Reshaping an antibody against a glutathione S-transferase domain

Our target is the N-terminal domain of a glutathione S-transferase from Coriobacteriales: MANFDDLKLYVLPGCPFCAKVDAFLDEHDIQIEHLDVTQGTNGDDLVRIGGKRQCPCLLIDGKPMYESGDIIDYLAGRIGADAPKHEGGGACHFVPGGGHVCD

We start from this antibody Fv, its heavy chain (HC) and light chain (LC) each numbered sequentially: VH: EVQLVESGGGLIQPGGSLRLSCSASEFTFSKSWMTWVRQAPGKGLEWVSIIFNSGSTRYADSVKGRFSISRDDSRNTLYLQMNSLRAEDTAVYYCARASFSVSSRYGLDGLDIWGQGTMVTVSS VL: QSALTQPPSASGSPGQSVTISCTGTRSDVGLGDGVSWYQQHPGKAPKLIISEVSKRPSGVPARFSGSKSGNRASLTVSGLQTEDEADYYCSSYDFNGLRYVFGTGTKVTVL

Computed backbone of the complex, before any changes:
């Protein structure tokens, strides 16, 4: 039984690049904690930990990894699967007032 | 076969409330974005609401504050609670699944599965 | 929230080509989120016929094709057949609104 307790994923709801990571997780039945950057202190915490107001971001034992493509490649390697072919990664950038820009 | 089946439509007076249901089968409902789209008689398609797999929601301005989208992942069912109904809410209501693929160039493939719709009529 | 702009109608004779435009903004049609197209026959639910600007789902005839330039997408139906008479809607995911936006719809008539 695979254990992913060292992993946490910062997400912006509705972000297509976060959805790409979630699609990979779904395909491989990977369960990891999601941290919604619009809730609580999660957005500010992500900036403190990773330095960017940007999603998706995977924490690996607290170390940040940005970019959906890199995150998917890491997860594929972690579970011993071939990385899916993808057209690269992307991100959404968010602001404290709730605005955002993707790409 | 992947299917979506709407129910709960009917005739209601202005100011009334109605809850629509959409039963999903043969896909992992809890990991899908789900939408409501409506079409007034003789008119075009109008997006109403979306619920993400995280549970977060968005609404069209015309229904914000009156409609509430929700999901019950244990029953593979999507809901639309419609309150303070108006004549202009008269429409066929469709539920639809947003399609995503890791291998897709954009990750978002549009609404790939639609139900056949349920009619809501708001009239005195 | 503004609908994507489509011509209200288009027509052609059997065997001809019909092209339908769909004009939006940078945050929807313009970004890489792509455009989808739906065909709707009377009394029926919409059916996805093009996704990601130009991809055809399995079972959709090759005479349906899509393209995009800037904030404008196009659906072309070549070799027009009588069963292609239907309403056509474009749609895009709006990255700023994090929501779907539909076009105003185009009725295609086969003469």
């Amino acid at each position: 039984m695979a254990n992913f307790d060292d992993l946490k994923l910062y997400v912006l709801p509705g972000c297509p690049f976060c959805a790409k990571v979630d699609a990979f997780l779904d395909e491989h039945d990977i369960q990891i904690e999601h941290l919604d950057v619009t809730q609580g202190t999660n957005g500010d915490d992500l900036v403190r930990i990773g330095g960017k107001r940007q999603c998706p971001c995977l924490l690996i034992d607290g170390k940040p990894m940005y970019e959906s493509g890199d995150i998917i490649d890491y997860l594929a390697g972690r579970i011993g699967a071939d990385a899916p072919k993808h057209e690269g990664g992307g991100a959404c950038h968010f602001v404290p007032g709730g605005g955002h820009v993707c790409d | 076969e992947v299917q979506l089946v709407e129910s709960g439509g009917g005739l209601i007076q202005p100011g009334g409330s109605l809850r629509l249901s959409c039963s999903a089968s043969e896909f992992t409902f809890s990991k899908s974005w789900m939408t409501w789209v409506r079409q007034a008689p003789g008119k075009g398609l109008e997006w109403v609401s979306i619920i993400f797999n995280s549970g977060s929601t968005r609404y069209a301005d015309s229904v914000k504050g009156r409609f509430s989208i929700s999901r019950d992942d244990s029953r593979n069912t999507l809901y639309l609670q419609m309150n303070s109904l108006r004549a202009e809410d008269t429409a066929v209501y469709y539920c639809a699944r947003a399609s995503f693929s890791v291998s897709s160039r954009y990750g978002l493939d549009g609404l790939d599965i639609w139900g056949q719709g349920t009619m809501v009529t708001v009239s005195s | 929230q503004s609908a994507l702009t489509q011509p209200p109608s288009a027509s052609g004779s059997p065997g001809q080509s019909v092209t339908i435009s769909c004009t939006g903004t940078r945050s929807d049609v313009g970004l890489g989120d792509g455009v989808s197209w739906y065909q709707q026959h009377p009394g029926k639910a919409p059916k996805l016929i093009i996704s990601e600007v130009s991809k055809r789902p399995s079972g959709v005839p090759a005479r349906f094709s899509g393209s995009k330039s800037g904030n404008r997408a196009s659906l072309t139906v070549s070799g027009l057949q009588t069963e292609d008479e239907a309403d056509y809607y474009c749609s895009s995911y709006d990255f700023n609104g994090l929501r779907y936006v539909f076009g105003t719809g185009t009725k295609v008539t086969v003469l």

Every structure and outcome you will meet is a computed prediction, with no laboratory measurement behind it.

We begin with HC p.Lys31Arg and LC p.Tyr93Met together. Lys31, in CDR-H1, lies against target Asp26 and forms a salt bridge with Asp29, while Tyr93, in CDR-L3, hydrogen bonds to the backbone of target Gly14. If these substitutions were made, predicted binding would be severely compromised. The model cannot place this antibody reliably. Arginine keeps the charge and methionine cannot replace the tyrosine hydroxyl, so we might suspect the light chain, but the pair leaves that open.

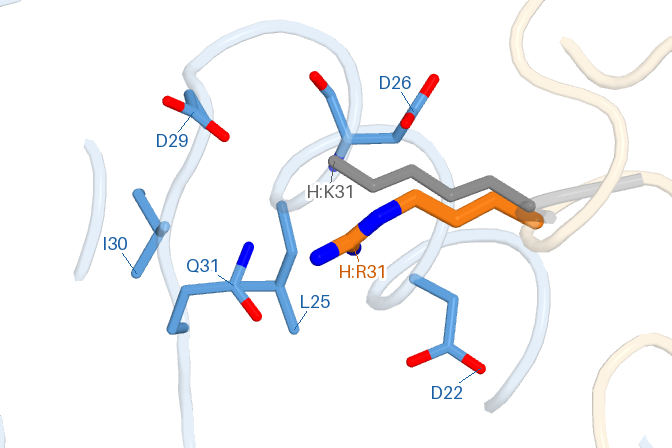
HC p.Lys31Arg near target Asp26 and Asp29, with the old side chain gray, the new one orange and target residues blue. The close-ups each come from a single predicted structure, whose polar contacts are dashed; the text goes by what most predictions agree on, which may be fewer bonds.

Now take HC p.Lys31Met alone, replacing that same salt-bridging lysine. With this substitution engineered in, the target is predicted to find the antibody a much tighter partner. Methionine packs against target Asp22 and Asp26, HC Thr28 settles onto Asp26, and HC Arg105 gains a backbone hydrogen bond to target Lys20. Acidic as this helix is, snug packing seems worth more than a salt bridge, which water can weaken when it is exposed. This becomes our working design.

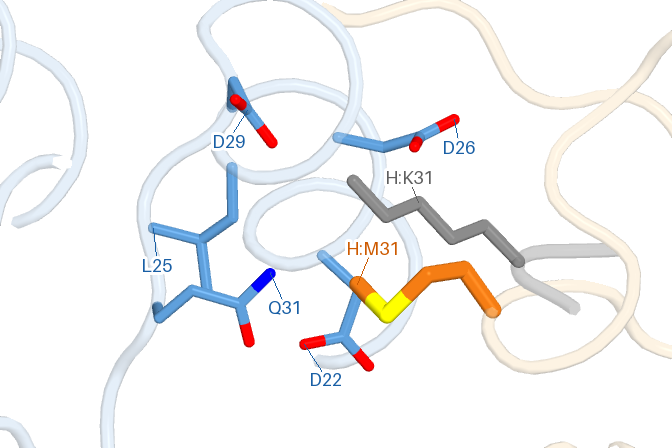
HC p.Lys31Met beside target Asp22, Asp26 and Asp29.

Next comes HC p.Val102Ser in CDR-H3, where valine nestles among target Ala23, Phe24, Ile72 and Pro84. From what the model says, this likely has little effect on binding. Serine keeps Ala23 and Phe24, lets go of the other two and hydrogen bonds to target Glu27. Elsewhere, one contact forms and others fade. Polar gain may roughly offset nonpolar loss, and we keep valine.

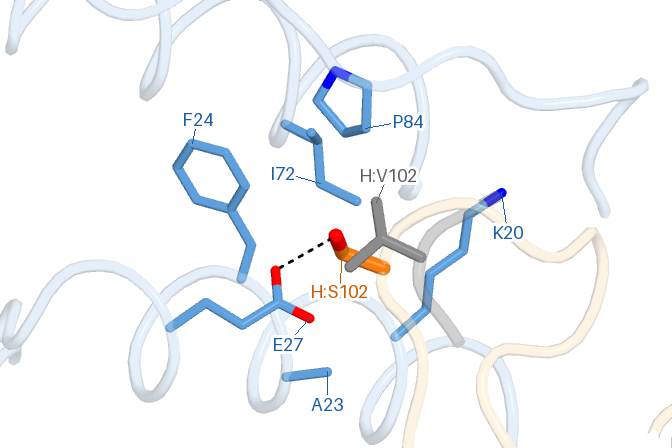
HC p.Val102Ser among target Ala23, Phe24, Glu27, Ile72 and Pro84.

In CDR-H2, HC p.Ser56Tyr replaces a serine resting on target Pro13. Relative to the working design, predicted affinity decreases. Tyrosine still touches Pro13, but neighboring HC Ser54 no longer does. The ring perhaps crowds this loop without finding a new partner, so serine stays.

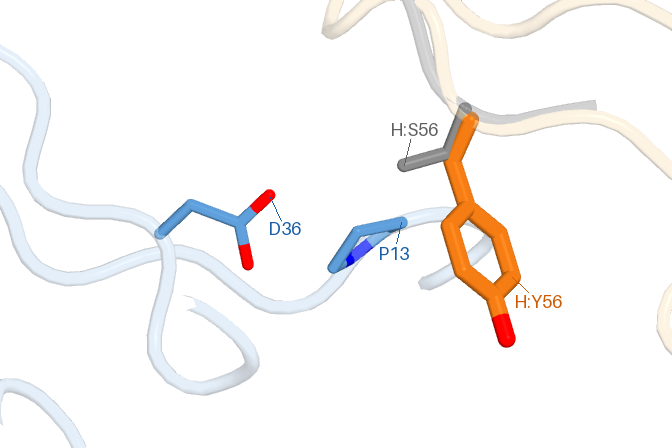
HC p.Ser56Tyr near target Pro13 and Asp36.

Consider HC p.Arg105Asp with HC p.Leu108Gln, both in CDR-H3. Arg105 has its backbone bond to target Lys20 and leans on Glu87, while Leu108 covers target Pro16. Were both made, modelled binding would be compromised. Aspartate puts a negative charge beside Glu87, glutamine finds no lasting contact, and the backbone bond between HC Ser103 and Glu87 disappears. Repulsion and lost packing are both plausible causes, and we take neither substitution.

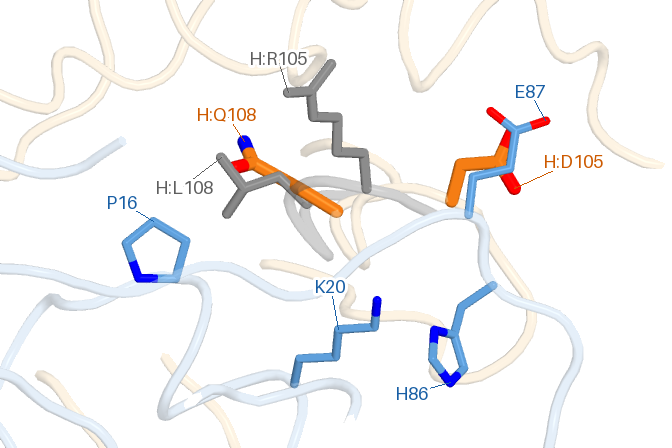
HC p.Arg105Asp and p.Leu108Gln with target Pro16, Lys20 and Glu87.

HC p.Phe100Gly, in the same loop, removes a ring that sits on target Ala19. The target is expected to find this a far looser partner, and the model offers no dependable bound arrangement. A small alanine leaves room on a helix for a large side chain to lie close. Glycine probably gives up that cover and loosens the loop too, so we keep phenylalanine.

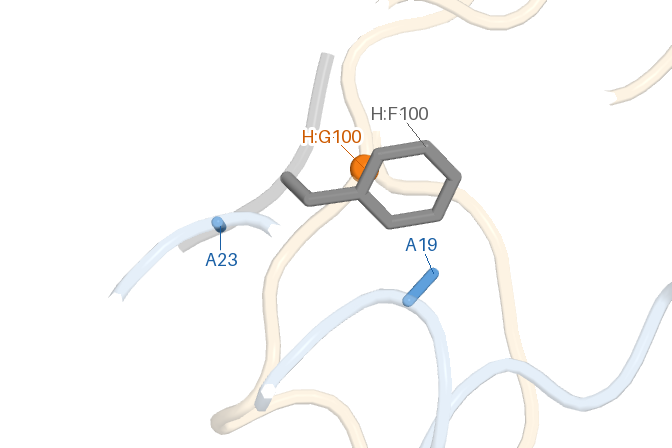
HC p.Phe100Gly, overlaid on the earlier design's pose, near target Ala19 and Ala23.

The next design pairs HC p.Ser56Gly with HC p.Ser104Phe. Ser56 touches target Pro13, and Ser104, in CDR-H3, bonds through its backbone to target Lys20. The model suggests that binding likely stays about the same. Glycine loses Pro13 and a few contacts elsewhere lapse, but phenylalanine preserves the Lys20 bond, which needs no particular side chain. Both positions may be tolerant, or the effects may cancel. The working design is unchanged.

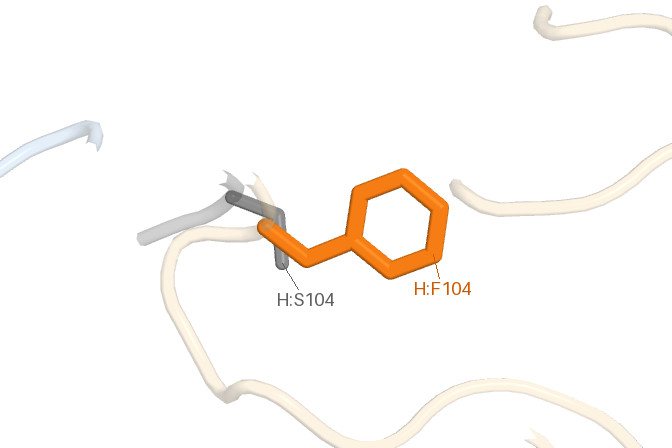
HC p.Ser104Phe, with no target residue close enough to be drawn.

Over in CDR-L3, LC p.Leu98Arg replaces a leucine lying against target Gly14 and His100. Computed affinity following this substitution decreases sharply, with no trustworthy complex to inspect. A long, charged side chain may be hard to accommodate between those residues, and we leave it behind.

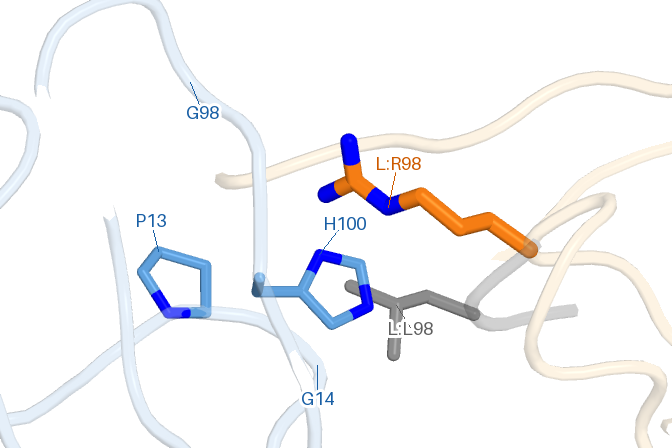
LC p.Leu98Arg, overlaid on the earlier design's pose, near target Pro13, Gly14 and His100.

HC p.Thr28Ala takes us back to CDR-H1, where threonine both packs against target Asp26 and hydrogen bonds to it. If this were made, predicted binding would probably suffer. Alanine only grazes Asp26. It has no hydroxyl to offer the carboxylate and less surface to pack with, which likely explains the loss. Threonine stays.

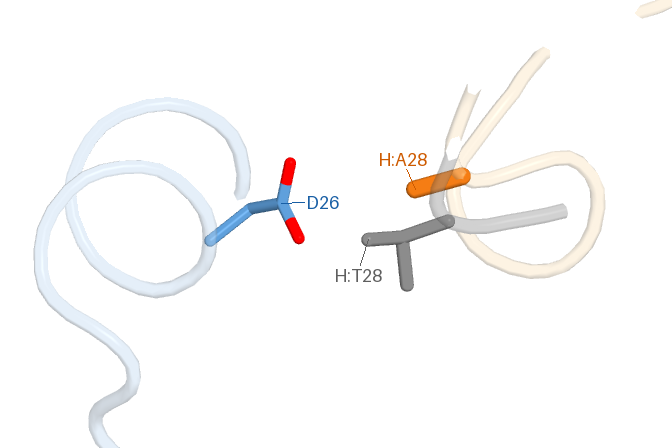
HC p.Thr28Ala beside target Asp26.

Now we try LC p.Tyr93Arg by itself. In the working design, this tyrosine bonds to the backbone of target Gly14 and rests on Pro16. The target is predicted to find the result a much looser partner, and no convincing docked structure emerges. Arginine can donate hydrogen bonds, but like methionine earlier, it lacks a rigid ring holding a hydroxyl in place. That combination appears to matter, so we retain it.

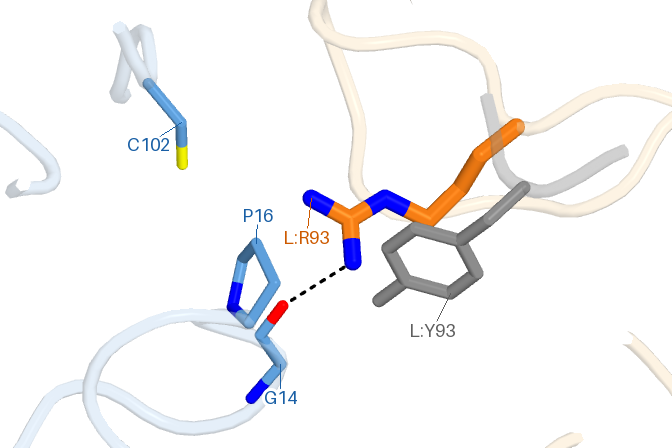
LC p.Tyr93Arg near target Gly14, Pro16 and Cys102.

Take HC p.Asn53His together with HC p.Phe100Met. Asn53, in CDR-H2, hydrogen bonds to target Asp22, and Phe100 covers Ala19. From what the model says, the pair likely diminishes binding. Histidine touches target Asp22 and His34 without that bond, while methionine still reaches Ala19. Some contacts form elsewhere, but HC Thr28, Met31 and Trp33 each lose one. The missing bond or the missing ring could be responsible, and we adopt neither substitution.

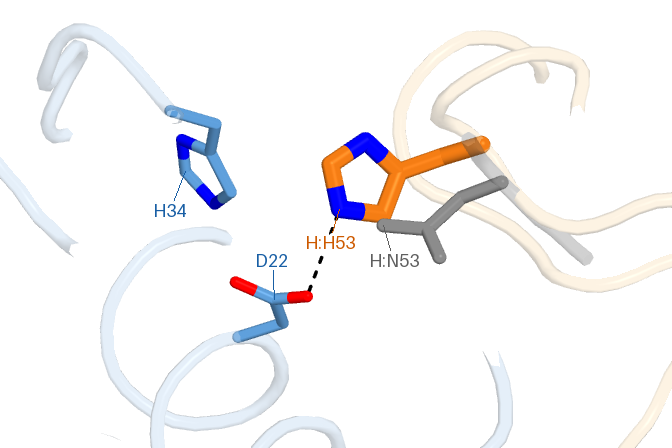
HC p.Asn53His with target Asp22 and His34.

Next door, HC p.Ser54Asn alters a serine that touches target Pro13. Against the working design, expected affinity decreases. Yet asparagine keeps Pro13 and adds a hydrogen bond to target Asp36, so the contacts do not explain the result. An extra hydrogen bond is no guarantee of improvement, and we move on without it.

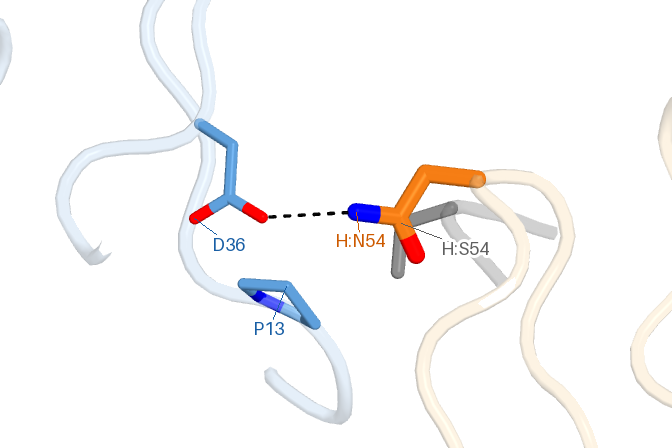
HC p.Ser54Asn near target Pro13 and Asp36.

HC p.Leu108Pro revisits the leucine on target Pro16. If it were introduced, modelled binding would be compromised. Proline maintains that contact, but the backbone bond from HC Ser103 to target Glu87 is lost. Proline restricts the backbone and may bend CDR-H3 unfavorably, so leucine remains.

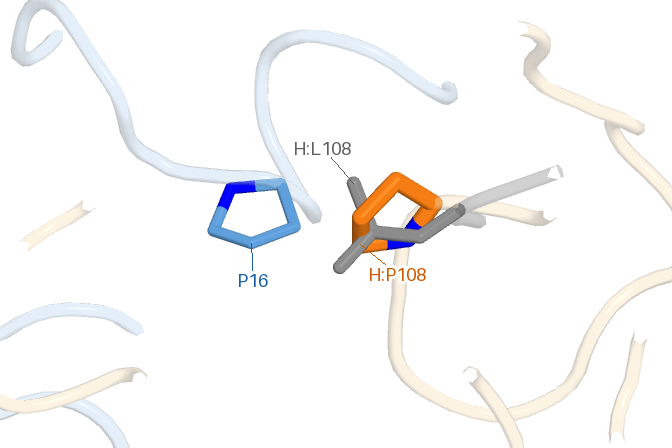
HC p.Leu108Pro against target Pro16.

Now combine HC p.Ser54Gly with LC p.Leu98Ala. The serine touches target Pro13, and the leucine touches Gly14 and His100. With both engineered in, the target is predicted to find a tighter partner. Glycine makes no stable contact, alanine only brushes its two neighbors, and both the Ser103 bond to target Glu87 and the LC Tyr93 packing on Pro16 drop out. Contacts alone cannot account for this gain. Relief of crowding would fit the poor showing of larger residues at both positions, though we cannot credit either substitution separately. This is our new working design.

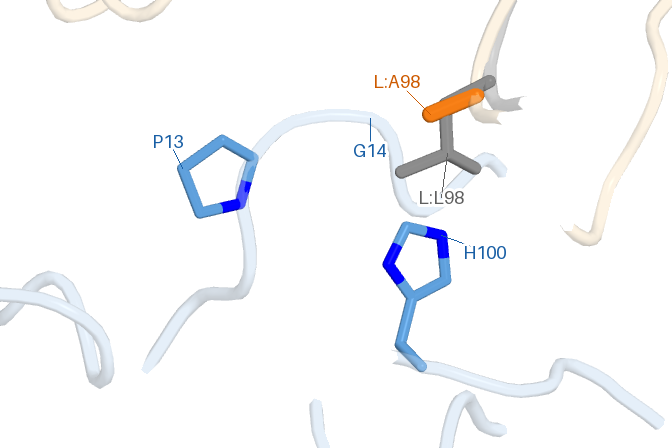
LC p.Leu98Ala near target Pro13, Gly14 and His100.

On that background come HC p.Ser103Ile and LC p.Leu31Phe. Ser103 now only skims the target loop from Lys85 to Glu87, and Leu31, in CDR-L1, has no consistent partner. The model indicates that this pair likely enhances binding. Isoleucine makes the backbone-to-backbone bond with Glu87, and phenylalanine reaches target Cys102 and Asp103. HC Arg105 also packs on target Gly89 and bonds to its backbone, while LC Tyr93 regains Pro16. Branched isoleucine may steady its loop as the ring extends the interface, though their shares are unknown. We carry both forward.

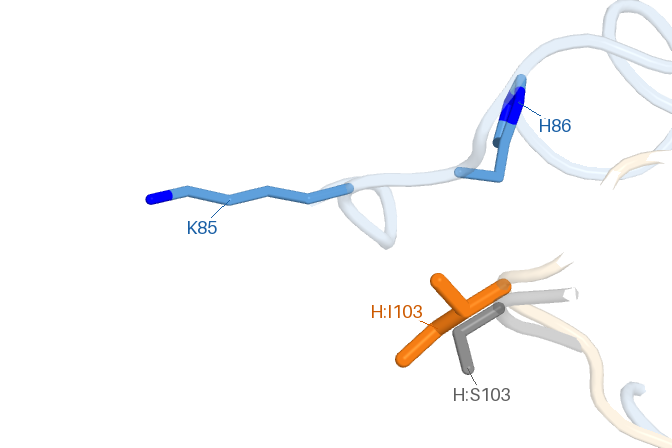
HC p.Ser103Ile beside target Lys85 and His86.

Consider then HC p.Met31Lys with LC p.Phe31Leu, restoring two starting residues. The methionine lies on target Asp22 and Asp26, and the phenylalanine on Cys102 and Asp103. Compared with the working design, predicted affinity decreases greatly. Lysine keeps only Asp26, leucine falls out of contact, and HC Arg105 stops packing on target Gly89, although HC Tyr106 gains a bond to the Asp103 backbone. This agrees with methionine's earlier advantage but does not isolate phenylalanine's contribution. We keep both methionine and phenylalanine.

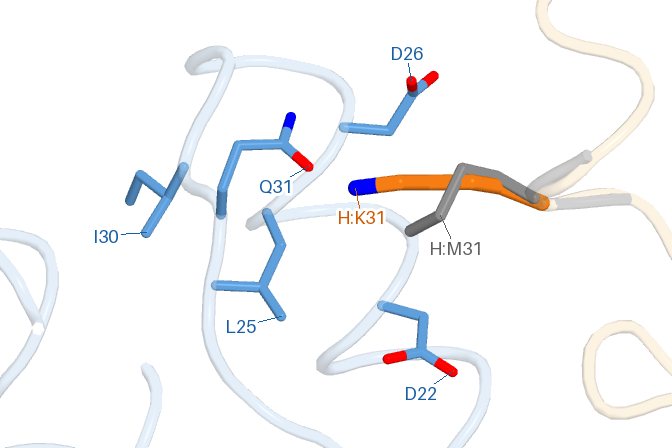
HC p.Met31Lys beside target Asp22 and Asp26.

Our best design therefore carries HC p.Lys31Met, p.Ser54Gly and p.Ser103Ile with LC p.Leu31Phe and p.Leu98Ala. It is predicted to bind far better than the starting antibody, through a confidently modelled interface, and its sequence is: VH: EVQLVESGGGLIQPGGSLRLSCSASEFTFSMSWMTWVRQAPGKGLEWVSIIFNGGSTRYADSVKGRFSISRDDSRNTLYLQMNSLRAEDTAVYYCARASFSVISRYGLDGLDIWGQGTMVTVSS VL: QSALTQPPSASGSPGQSVTISCTGTRSDVGFGDGVSWYQQHPGKAPKLIISEVSKRPSGVPARFSGSKSGNRASLTVSGLQTEDEADYYCSSYDFNGARYVFGTGTKVTVL

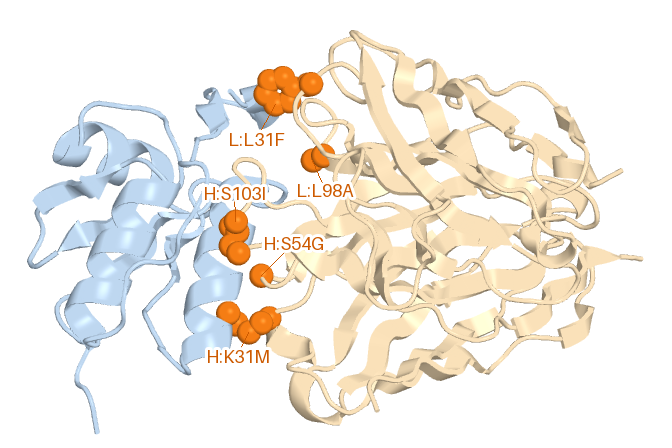
The whole final complex, with the target pale blue, the antibody pale orange and side chains that differ from the start as orange spheres.

So what does this target want? Along its helix at Asp22 and Asp26, the predictions favor uncharged methionine at HC 31, flanked by the hydrogen bonds of HC Thr28 and Asn53. Around target Gly14, Pro16 and Ala19, they favor substantial cover from LC Tyr93, with its hydroxyl, and from HC Phe100 and Leu108. HC Trp33 and Phe52 and LC Phe95 also pack in this region, though we have not varied them. CDR-H3 holds target Lys20 and Glu87 largely through its backbone, and HC 102 accepts valine or serine. Small residues at HC 54 and LC 98 are favored as a pair, as are isoleucine at HC 103 and phenylalanine at LC 31.

The predictions argue against arginine at LC 93 or 98, larger residues at HC 54 or 56 beside target Pro13, glycine at HC 100 and proline at HC 108. Less certainly, they also argue against a negative charge facing target Glu87.